A protein surface rich in carboxylates poses a chemical problem: its charged groups are already well solvated, and a binder must make up for any water it displaces. The site here, on a DUF4262 domain-containing protein from Bacillaceae, mixes such acidic residues with small polar side chains, aliphatic patches and exposed loop backbone.

Target sequence: MEKEIFISEENQKLLDKQGWFFDYEEIDGPLANIHTHGLAENLHHTDLQIVLKLDEETAGTLLHSIIENIKGGYTYYEGRSNKVIEELEVEFKKFKEDGRDVLRLIIPDQEGRFPSEEGCSEPYSKQYAELAAE

The starting design is an 87-residue minibinder: SSRGGRKLTTEELIAIHLLRKFKRFVEGVREYTPGVEYRFNMRLKALQNLAPYLTEEEQRELERLTRIFRRKIRPLKREYERRHGLQ

Folding the sequences together gives this model.
Amino acid sequence: MEKEIFISEENQKLLDKQGWFFDYEEIDGPLANIHTHGLAENLHHTDLQIVLKLDEETAGTLLHSIIENIKGGYTYYEGRSNKVIEELEVEFKKFKEDGRDVLRLIIPDQEGRFPSEEGCSEPYSKQYAELAAE
Amino acid sequence: SSRGGRKLTTEELIAIHLLRKFKRFVEGVREYTPGVEYRFNMRLKALQNLAPYLTEEEQRELERLTRIFRRKIRPLKREYERRHGLQ
């Protein structure tokens, strides 16, 4: 079955103008699904995802900052990175969403712990959630 | 981290980082497009939401940068509108 992706008029304008847009989707509890479209096709970089309940403006600002680096020639890979937020090590982890790869940005908790580490606090501990529809 | 020598929280580091990026954005504006105004509004709102994680001095810097952007963008927006027949 082919997946139909609806693109709003506003998102189509963003896609035409800058080559990408992001969607914000609330999910249960402390999480949101925030993800890009267009990076793979237009910038030759895996699309990005954040699974954390950030306000849309903060999430959008972080995504724009990351994508500015991508447009400048930087490529993000799975693993730890200090090239997203100054003085804060983050993690990128590969997931699949609707049959495509995404590179999920994992933000550590207040003590610098990732979901794989003991004691990582909520909501940061939940960022590895599988979001695929069943 | 310069705030009294303690380790900064994740939220504080995000707020400081975004303020630094906001400064670079404001300083780097050279032309107006609707996308520039969109990005300014989004970035300003993000920092307003993060204001509790900024020091008073950093909050004043945010206010200063906001005024600079608005002053800088006014003539650029008029030029854009003239070139595109919008007013």

Every structure and every effect on binding described here comes from computational prediction, and none from measurement.

The binder presents two helices. On the first, Thr10 hydrogen-bonds to the backbone of target Pro108 and Asp109, His17 does the same with target Val84 and Glu86, and Ile14 rests against target Ile85. The second meets the target between Asp55 and Glu68. Each design below is made from, and compared with, the best one so far, called the parent.

The mutation p.Ala46Thr gives a large predicted loss. Ala46, on the binder's second helix, nestles against target Glu57 and Thr58, and with threonine the complex cannot be modelled reliably. A plausible inference is that the space fits a methyl group but not a branched side chain.

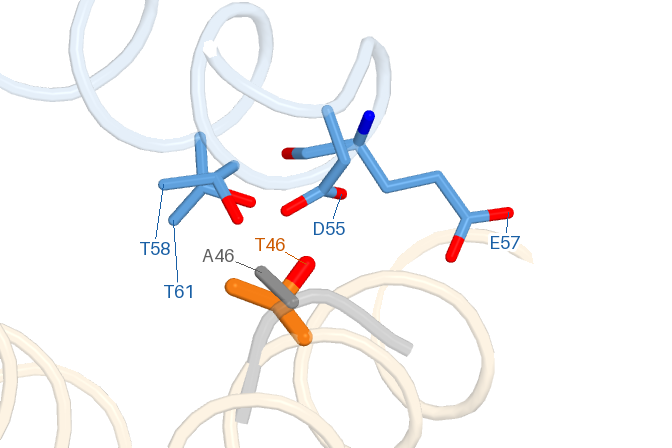
Close-up of p.Ala46Thr near target Asp55, Glu57, Thr58 and Thr61, with the old side chain gray, the new one orange and target residues blue. In every panel, a dashed line is a polar contact in that particular model; a bond that most other predictions lack is treated as absent in the text.

The design p.Leu13Lys + p.Arg39Tyr + p.Arg43Met ranks higher and becomes the parent. Like leucine, Lys13 lies against target Glu87 and Leu88, but it adds a hydrogen bond to the Glu87 backbone, as suits a hydrocarbon chain tipped with an amine. On the second helix, Tyr39 keeps the contact with target His64, while Met43 gives up a salt bridge to target Glu68 and touches Thr61 instead. No single mutation can be given the credit.

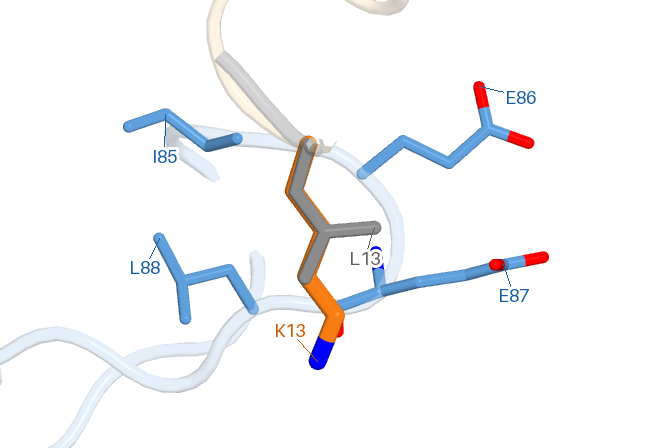
The p.Leu13Lys mutation beside target Ile85, Glu86, Glu87 and Leu88.

With p.Arg20Asn, predicted affinity is about unchanged, and the parent stays. Arg20, on the first helix, forms a salt bridge with target Glu86, which asparagine replaces with a hydrogen bond. The positive charge seems to add little.

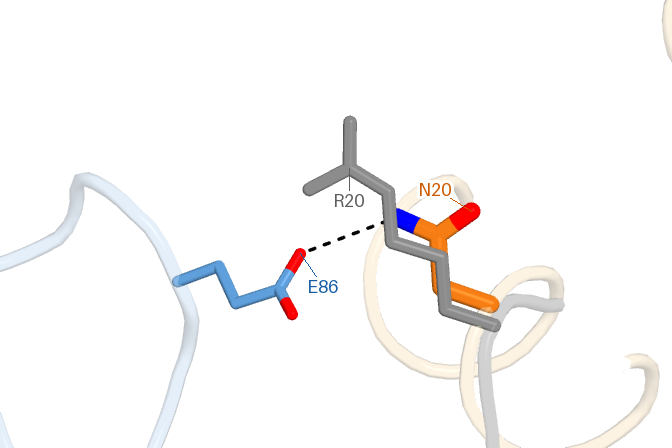
The p.Arg20Asn mutation with target Glu86.

The mutation p.Leu18Tyr is predicted to be very damaging. Leu18, on the first helix, touches target Thr61. Tyrosine also reaches Thr58 and Leu62 and hydrogen-bonds to their backbone, but the second helix pays for it: binder Met42, Met43 and Ala46 lose their contacts with target Glu57, Thr61 and Thr58, respectively. New local bonds can evidently come at the expense of the wider fit.

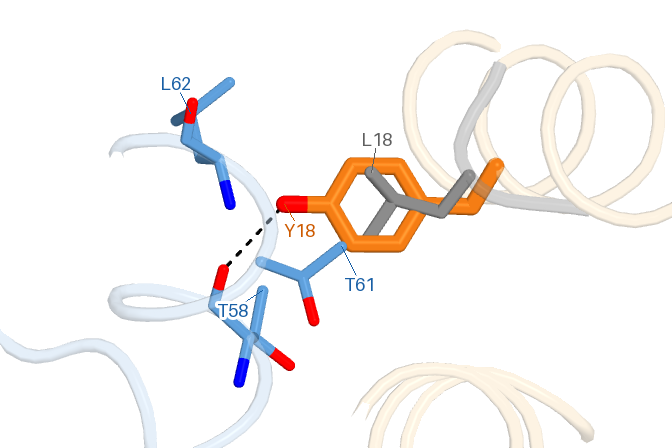
The p.Leu18Tyr mutation among target Thr58, Thr61 and Leu62.

The design p.Ala46Asn ranks far lower than the parent. The close approach of alanine to target Glu57 and Thr58 gives way to a complex with no dependable arrangement. An amide could in principle hydrogen-bond to these polar neighbours, but its extra bulk probably matters more.

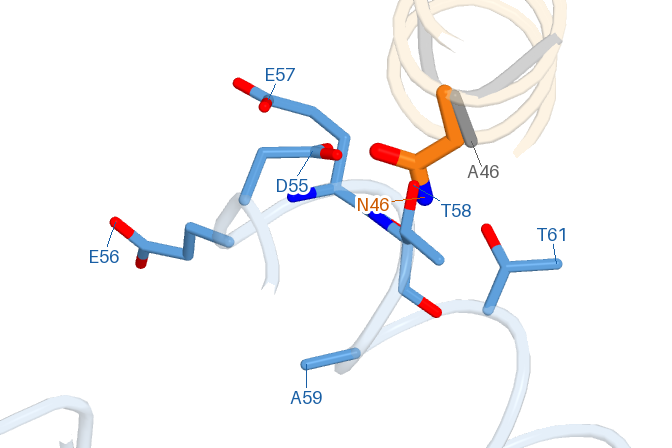
The p.Ala46Asn variant laid onto the parent's pose, beside target Asp55 to Ala59 and Thr61.

The combination p.Tyr39Leu + p.Met43Ser + p.Leu50Ser is predicted to be harmless, though no improvement. All three lie on the second helix. Leu39 maintains the contact with target His64, so an aromatic ring appears unnecessary there. Ser43 only grazes target Thr61, and position 50 remains marginal to target Thr58 with either side chain.

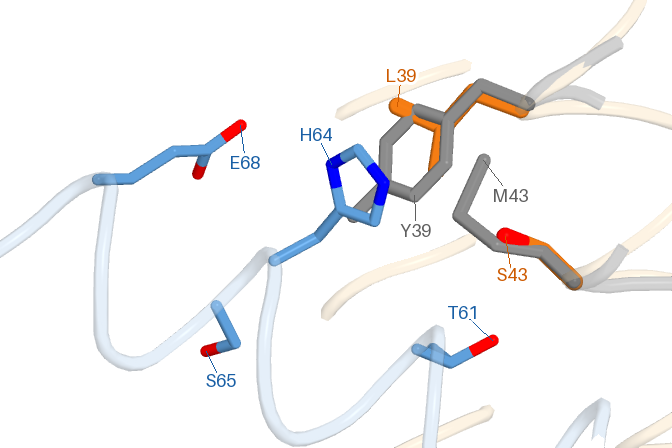
The p.Tyr39Leu and p.Met43Ser mutations near target Thr61, His64, Ser65 and Glu68.

Predicted affinity stays about level with p.Leu44Lys. Neither residue at this second-helix position makes lasting contact with the target. Adding positive charge away from the interface brings no evident benefit, even against an acidic partner.

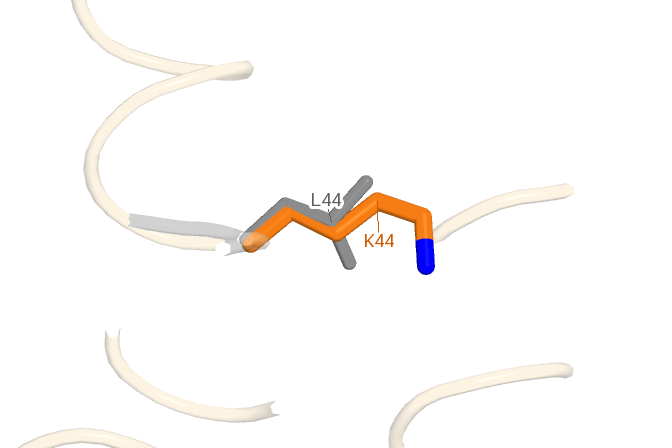
The p.Leu44Lys mutation, with no target residue close enough to be drawn.

The mutation p.Leu18Phe is predicted to be tolerated, without displacing the parent. The ring extends leucine's contact with target Thr61 to Thr58 and Leu62. In exchange, binder Glu11 loses its hydrogen bond to target Gln110, and Met43 and Ala46 part from target Thr61 and Thr58. Since tyrosine differs only by a hydroxyl, its penalty probably comes from that group's extra length or the cost of burying it.

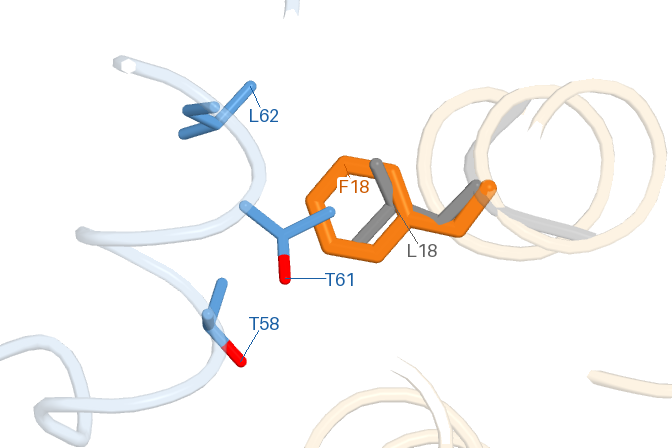
The p.Leu18Phe mutation among target Thr58, Thr61 and Leu62.

The design p.Leu50Gln ranks alongside the parent, which is retained. Leucine only brushes target Thr58, whereas glutamine hydrogen-bonds to both Asp55 and Thr58. Such bonds at the rim may do little more than replace those already made with water.

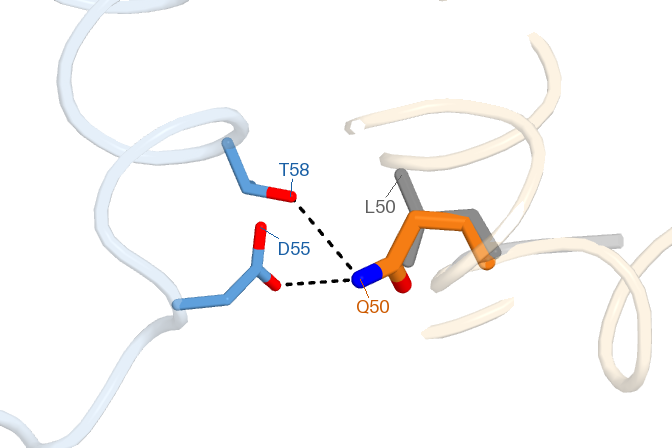
The p.Leu50Gln mutation with target Asp55 and Thr58.

For p.Arg20Ala, there is no clear predicted gain or loss. Alanine is too short to keep any regular contact with target Glu86, so the salt bridge disappears without a substitute. Together with the asparagine result, this suggests that the ion pair is dispensable.

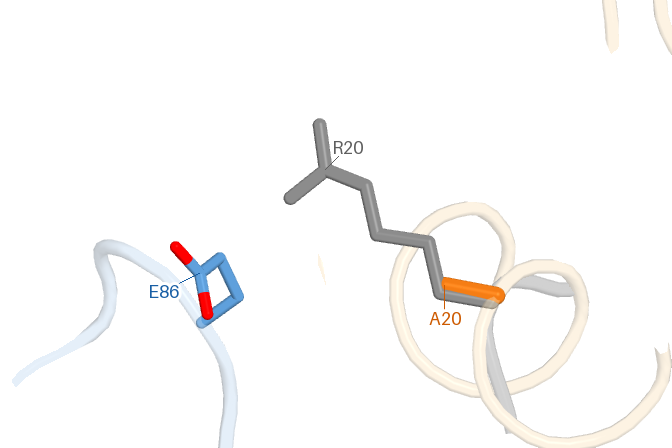
The p.Arg20Ala mutation opposite target Glu86.

Predicted affinity is much lower for p.Leu18Tyr + p.Arg20Val + p.Tyr39Gly. The parent's residues meet target Thr61, Glu86 and His64, respectively, but the new complex is too uncertain for contacts to be read. Tyr18 was damaging alone and could be sufficient explanation. Valine and glycine, both less favorable in a helix, cannot be judged separately.

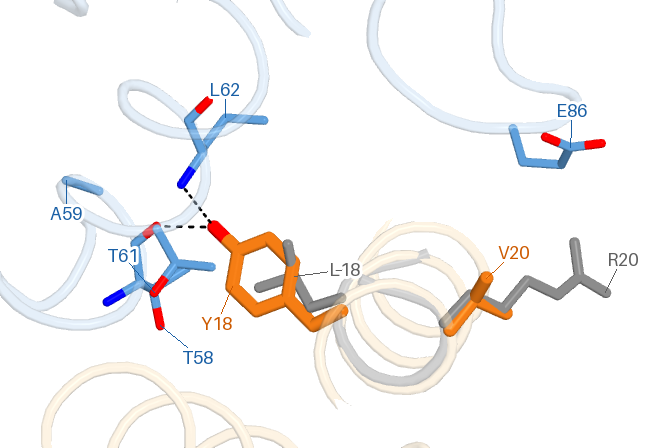
The p.Leu18Tyr and p.Arg20Val mutations near target Thr58, Ala59, Thr61, Leu62 and Glu86.

The mutation p.Ala46Met is predicted to be strongly harmful. Again, the fit against target Glu57 and Thr58 is replaced by an unreliable model. Methionine is nonpolar, flexible and comfortable in helices, which points to size as the fault it shares with threonine and asparagine.

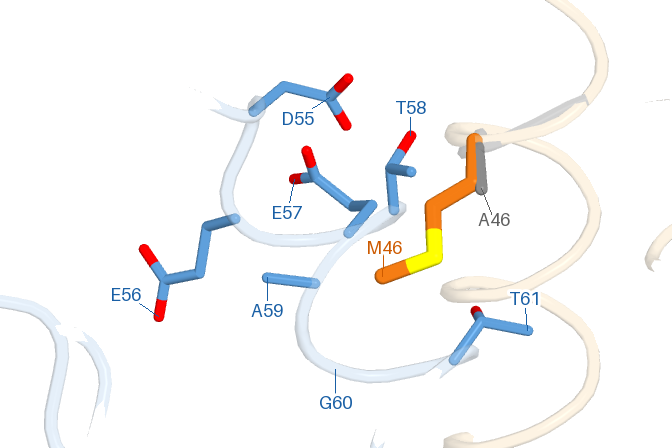
The p.Ala46Met variant laid onto the parent's pose, beside target Asp55 to Thr61.

A large predicted loss follows p.Tyr39Asn + p.Met43Asn + p.Asn49Arg. Asn39 and Asn43 scarcely reach target His64 and Thr61. Arg49, further along the second helix, trades a hydrogen bond to target Asp55 for salt bridges to Asp55 and Glu57, and binder Lys7 gains one to target Glu111. These ion pairs do not rescue the design. Because serine at 43 was tolerated, positions 39 and 49 are likelier suspects, though neither is isolated.

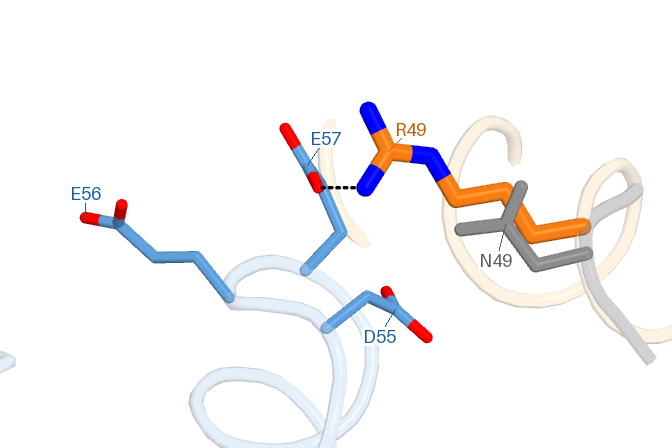
The p.Asn49Arg mutation beside target Asp55, Glu56 and Glu57.

The design p.Thr10His + p.Ile14Phe + p.Lys45Ala ranks far lower. In the parent, Thr10 bonds to the backbone of target Pro108 and Asp109, Ile14 touches target Ile85, and Lys45 lies along target Glu57. The variant yields no trustworthy binding mode. Two new rings may crowd the first helix against the target's loops, but the shortened side chain at 45 could also contribute.

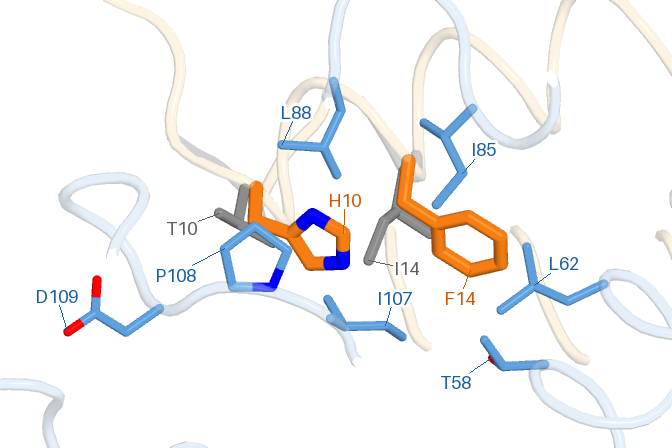
The p.Thr10His and p.Ile14Phe mutations laid onto the parent's pose, near target Thr58, Leu62, Ile85, Leu88 and Ile107 to Asp109.

With p.Ala46Lys, predicted affinity is far lower. Lysine touches target Thr61 instead of Glu57 and Thr58, and the binder shifts. Binder Thr10 loses its hydrogen bonds to the Pro108 and Asp109 backbone and meets target Leu54. Binder Glu11 releases target Gln110, which Lys7 and Leu8 now contact. Even a charge complementary to the nearby acids does not seem to offset the bulk.

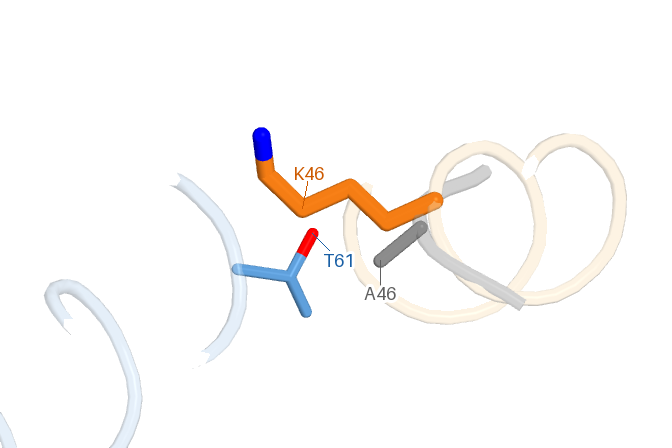
The p.Ala46Lys mutation near target Thr61, with the old binder laid onto the new pose.

The mutation p.Glu11Met is predicted to be advantageous, and this design becomes the parent. Glu11, near the start of the first helix, hydrogen-bonds to target Gln110 and Tyr124. Methionine instead lies against Gln110 and bonds to it through the binder's backbone, and neighbouring Thr10 gains the same two kinds of contact. Removing a carboxylate near an acidic loop may let the helix end settle more closely, with less cost in lost hydration.

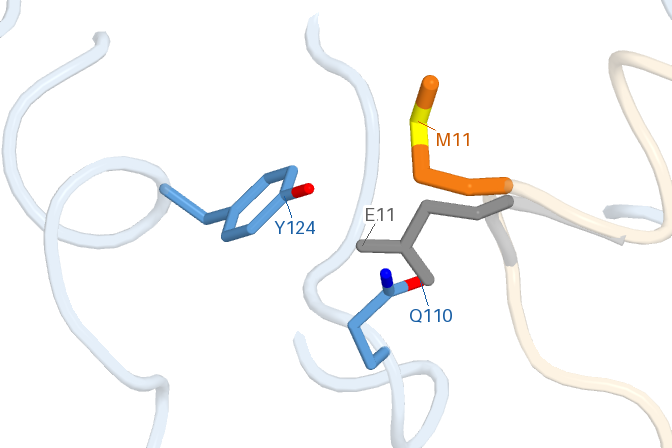
The p.Glu11Met mutation with target Gln110 and Tyr124.

The combination p.Arg20Lys + p.Phe22Leu + p.Leu44Glu ranks about level with this new parent and is not carried forward. Lys20 preserves the salt bridge to target Glu86. Binder positions 22 and 44 make no persistent target contact before or after, which fits the tolerance of either charge at 44.

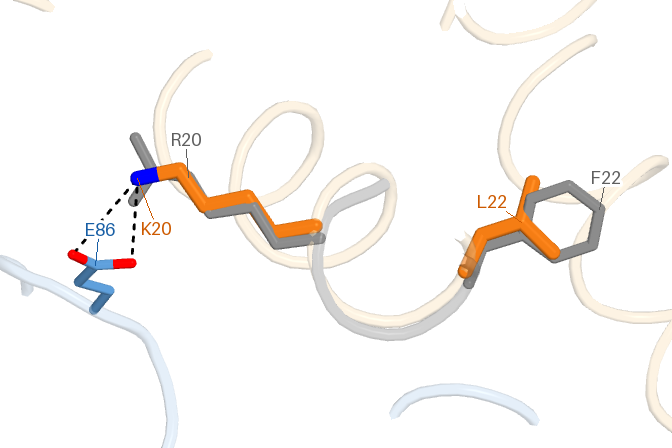
The p.Arg20Lys and p.Phe22Leu mutations, with target Glu86.

The design p.Lys13Met + p.Tyr39Glu + p.Asn49Ser is predicted to be very harmful. Met13 lies against target Glu87 and Leu88 but lacks lysine's hydrogen bond to the Glu87 backbone. Glu39 no longer holds target His64, and may be repelled by nearby Glu68. Ser49 still hydrogen-bonds to target Asp55, with less surface contact. Elsewhere, binder Lys21 loses its hydrogen bond to target Ser65, and Met42 parts from target Glu57. The blame cannot be assigned to one mutation.

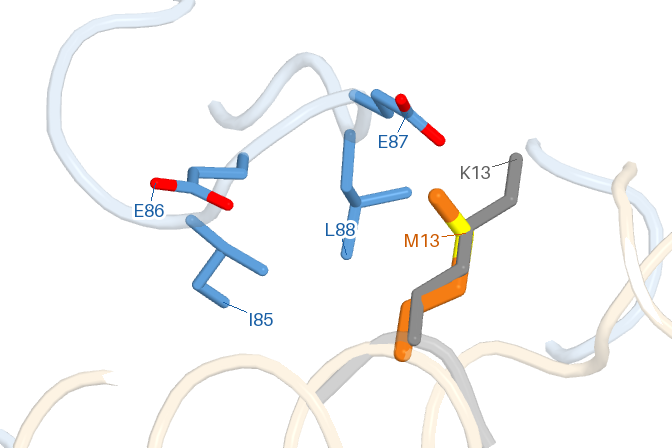
The p.Lys13Met mutation beside target Ile85, Glu86, Glu87 and Leu88.

The best design overall is p.Glu11Met + p.Leu13Lys + p.Arg39Tyr + p.Arg43Met, which ranks far higher than the starting design and has a confidently predicted interface.

Final sequence: SSRGGRKLTTMEKIAIHLLRKFKRFVEGVREYTPGVEYYFNMMLKALQNLAPYLTEEEQRELERLTRIFRRKIRPLKREYERRHGLQ

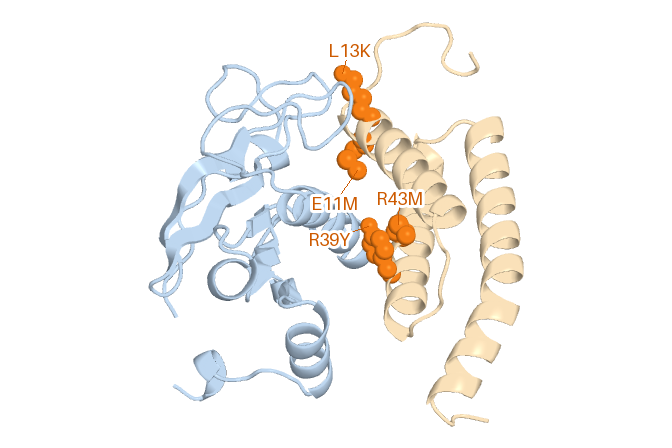
The whole final complex, with the target pale blue, the binder pale orange and the side chains that differ from the start as orange spheres.

For this target, the predictions favor a first helix that fits closely to the loops and bonds to their backbone. Methionine is preferred to glutamate at binder position 11, beside target Gln110. Thr10, Lys13, Ile14 and His17 complete this face, although none was tested alone. Position 18, over target Thr61, takes leucine or phenylalanine, while tyrosine is best avoided.

On the second helix, the clearest predicted requirement is alanine at 46, against target Glu57 and Thr58, where every larger residue tried brings a large loss. Met42, Lys45 and Asn49 surround it and are prudent to keep. Position 39 appears to suit a substantial side chain that can cover target His64, such as tyrosine or leucine, whereas glycine, asparagine and glutamate occur only in combinations that rank far lower.

Binder positions 20, 22, 43, 44 and 50 look more permissive. Despite the site's acidity, extra salt bridges and peripheral hydrogen bonds are no dependable route to higher predicted affinity. The predictions favor side chains sized so that both helices stay seated at once.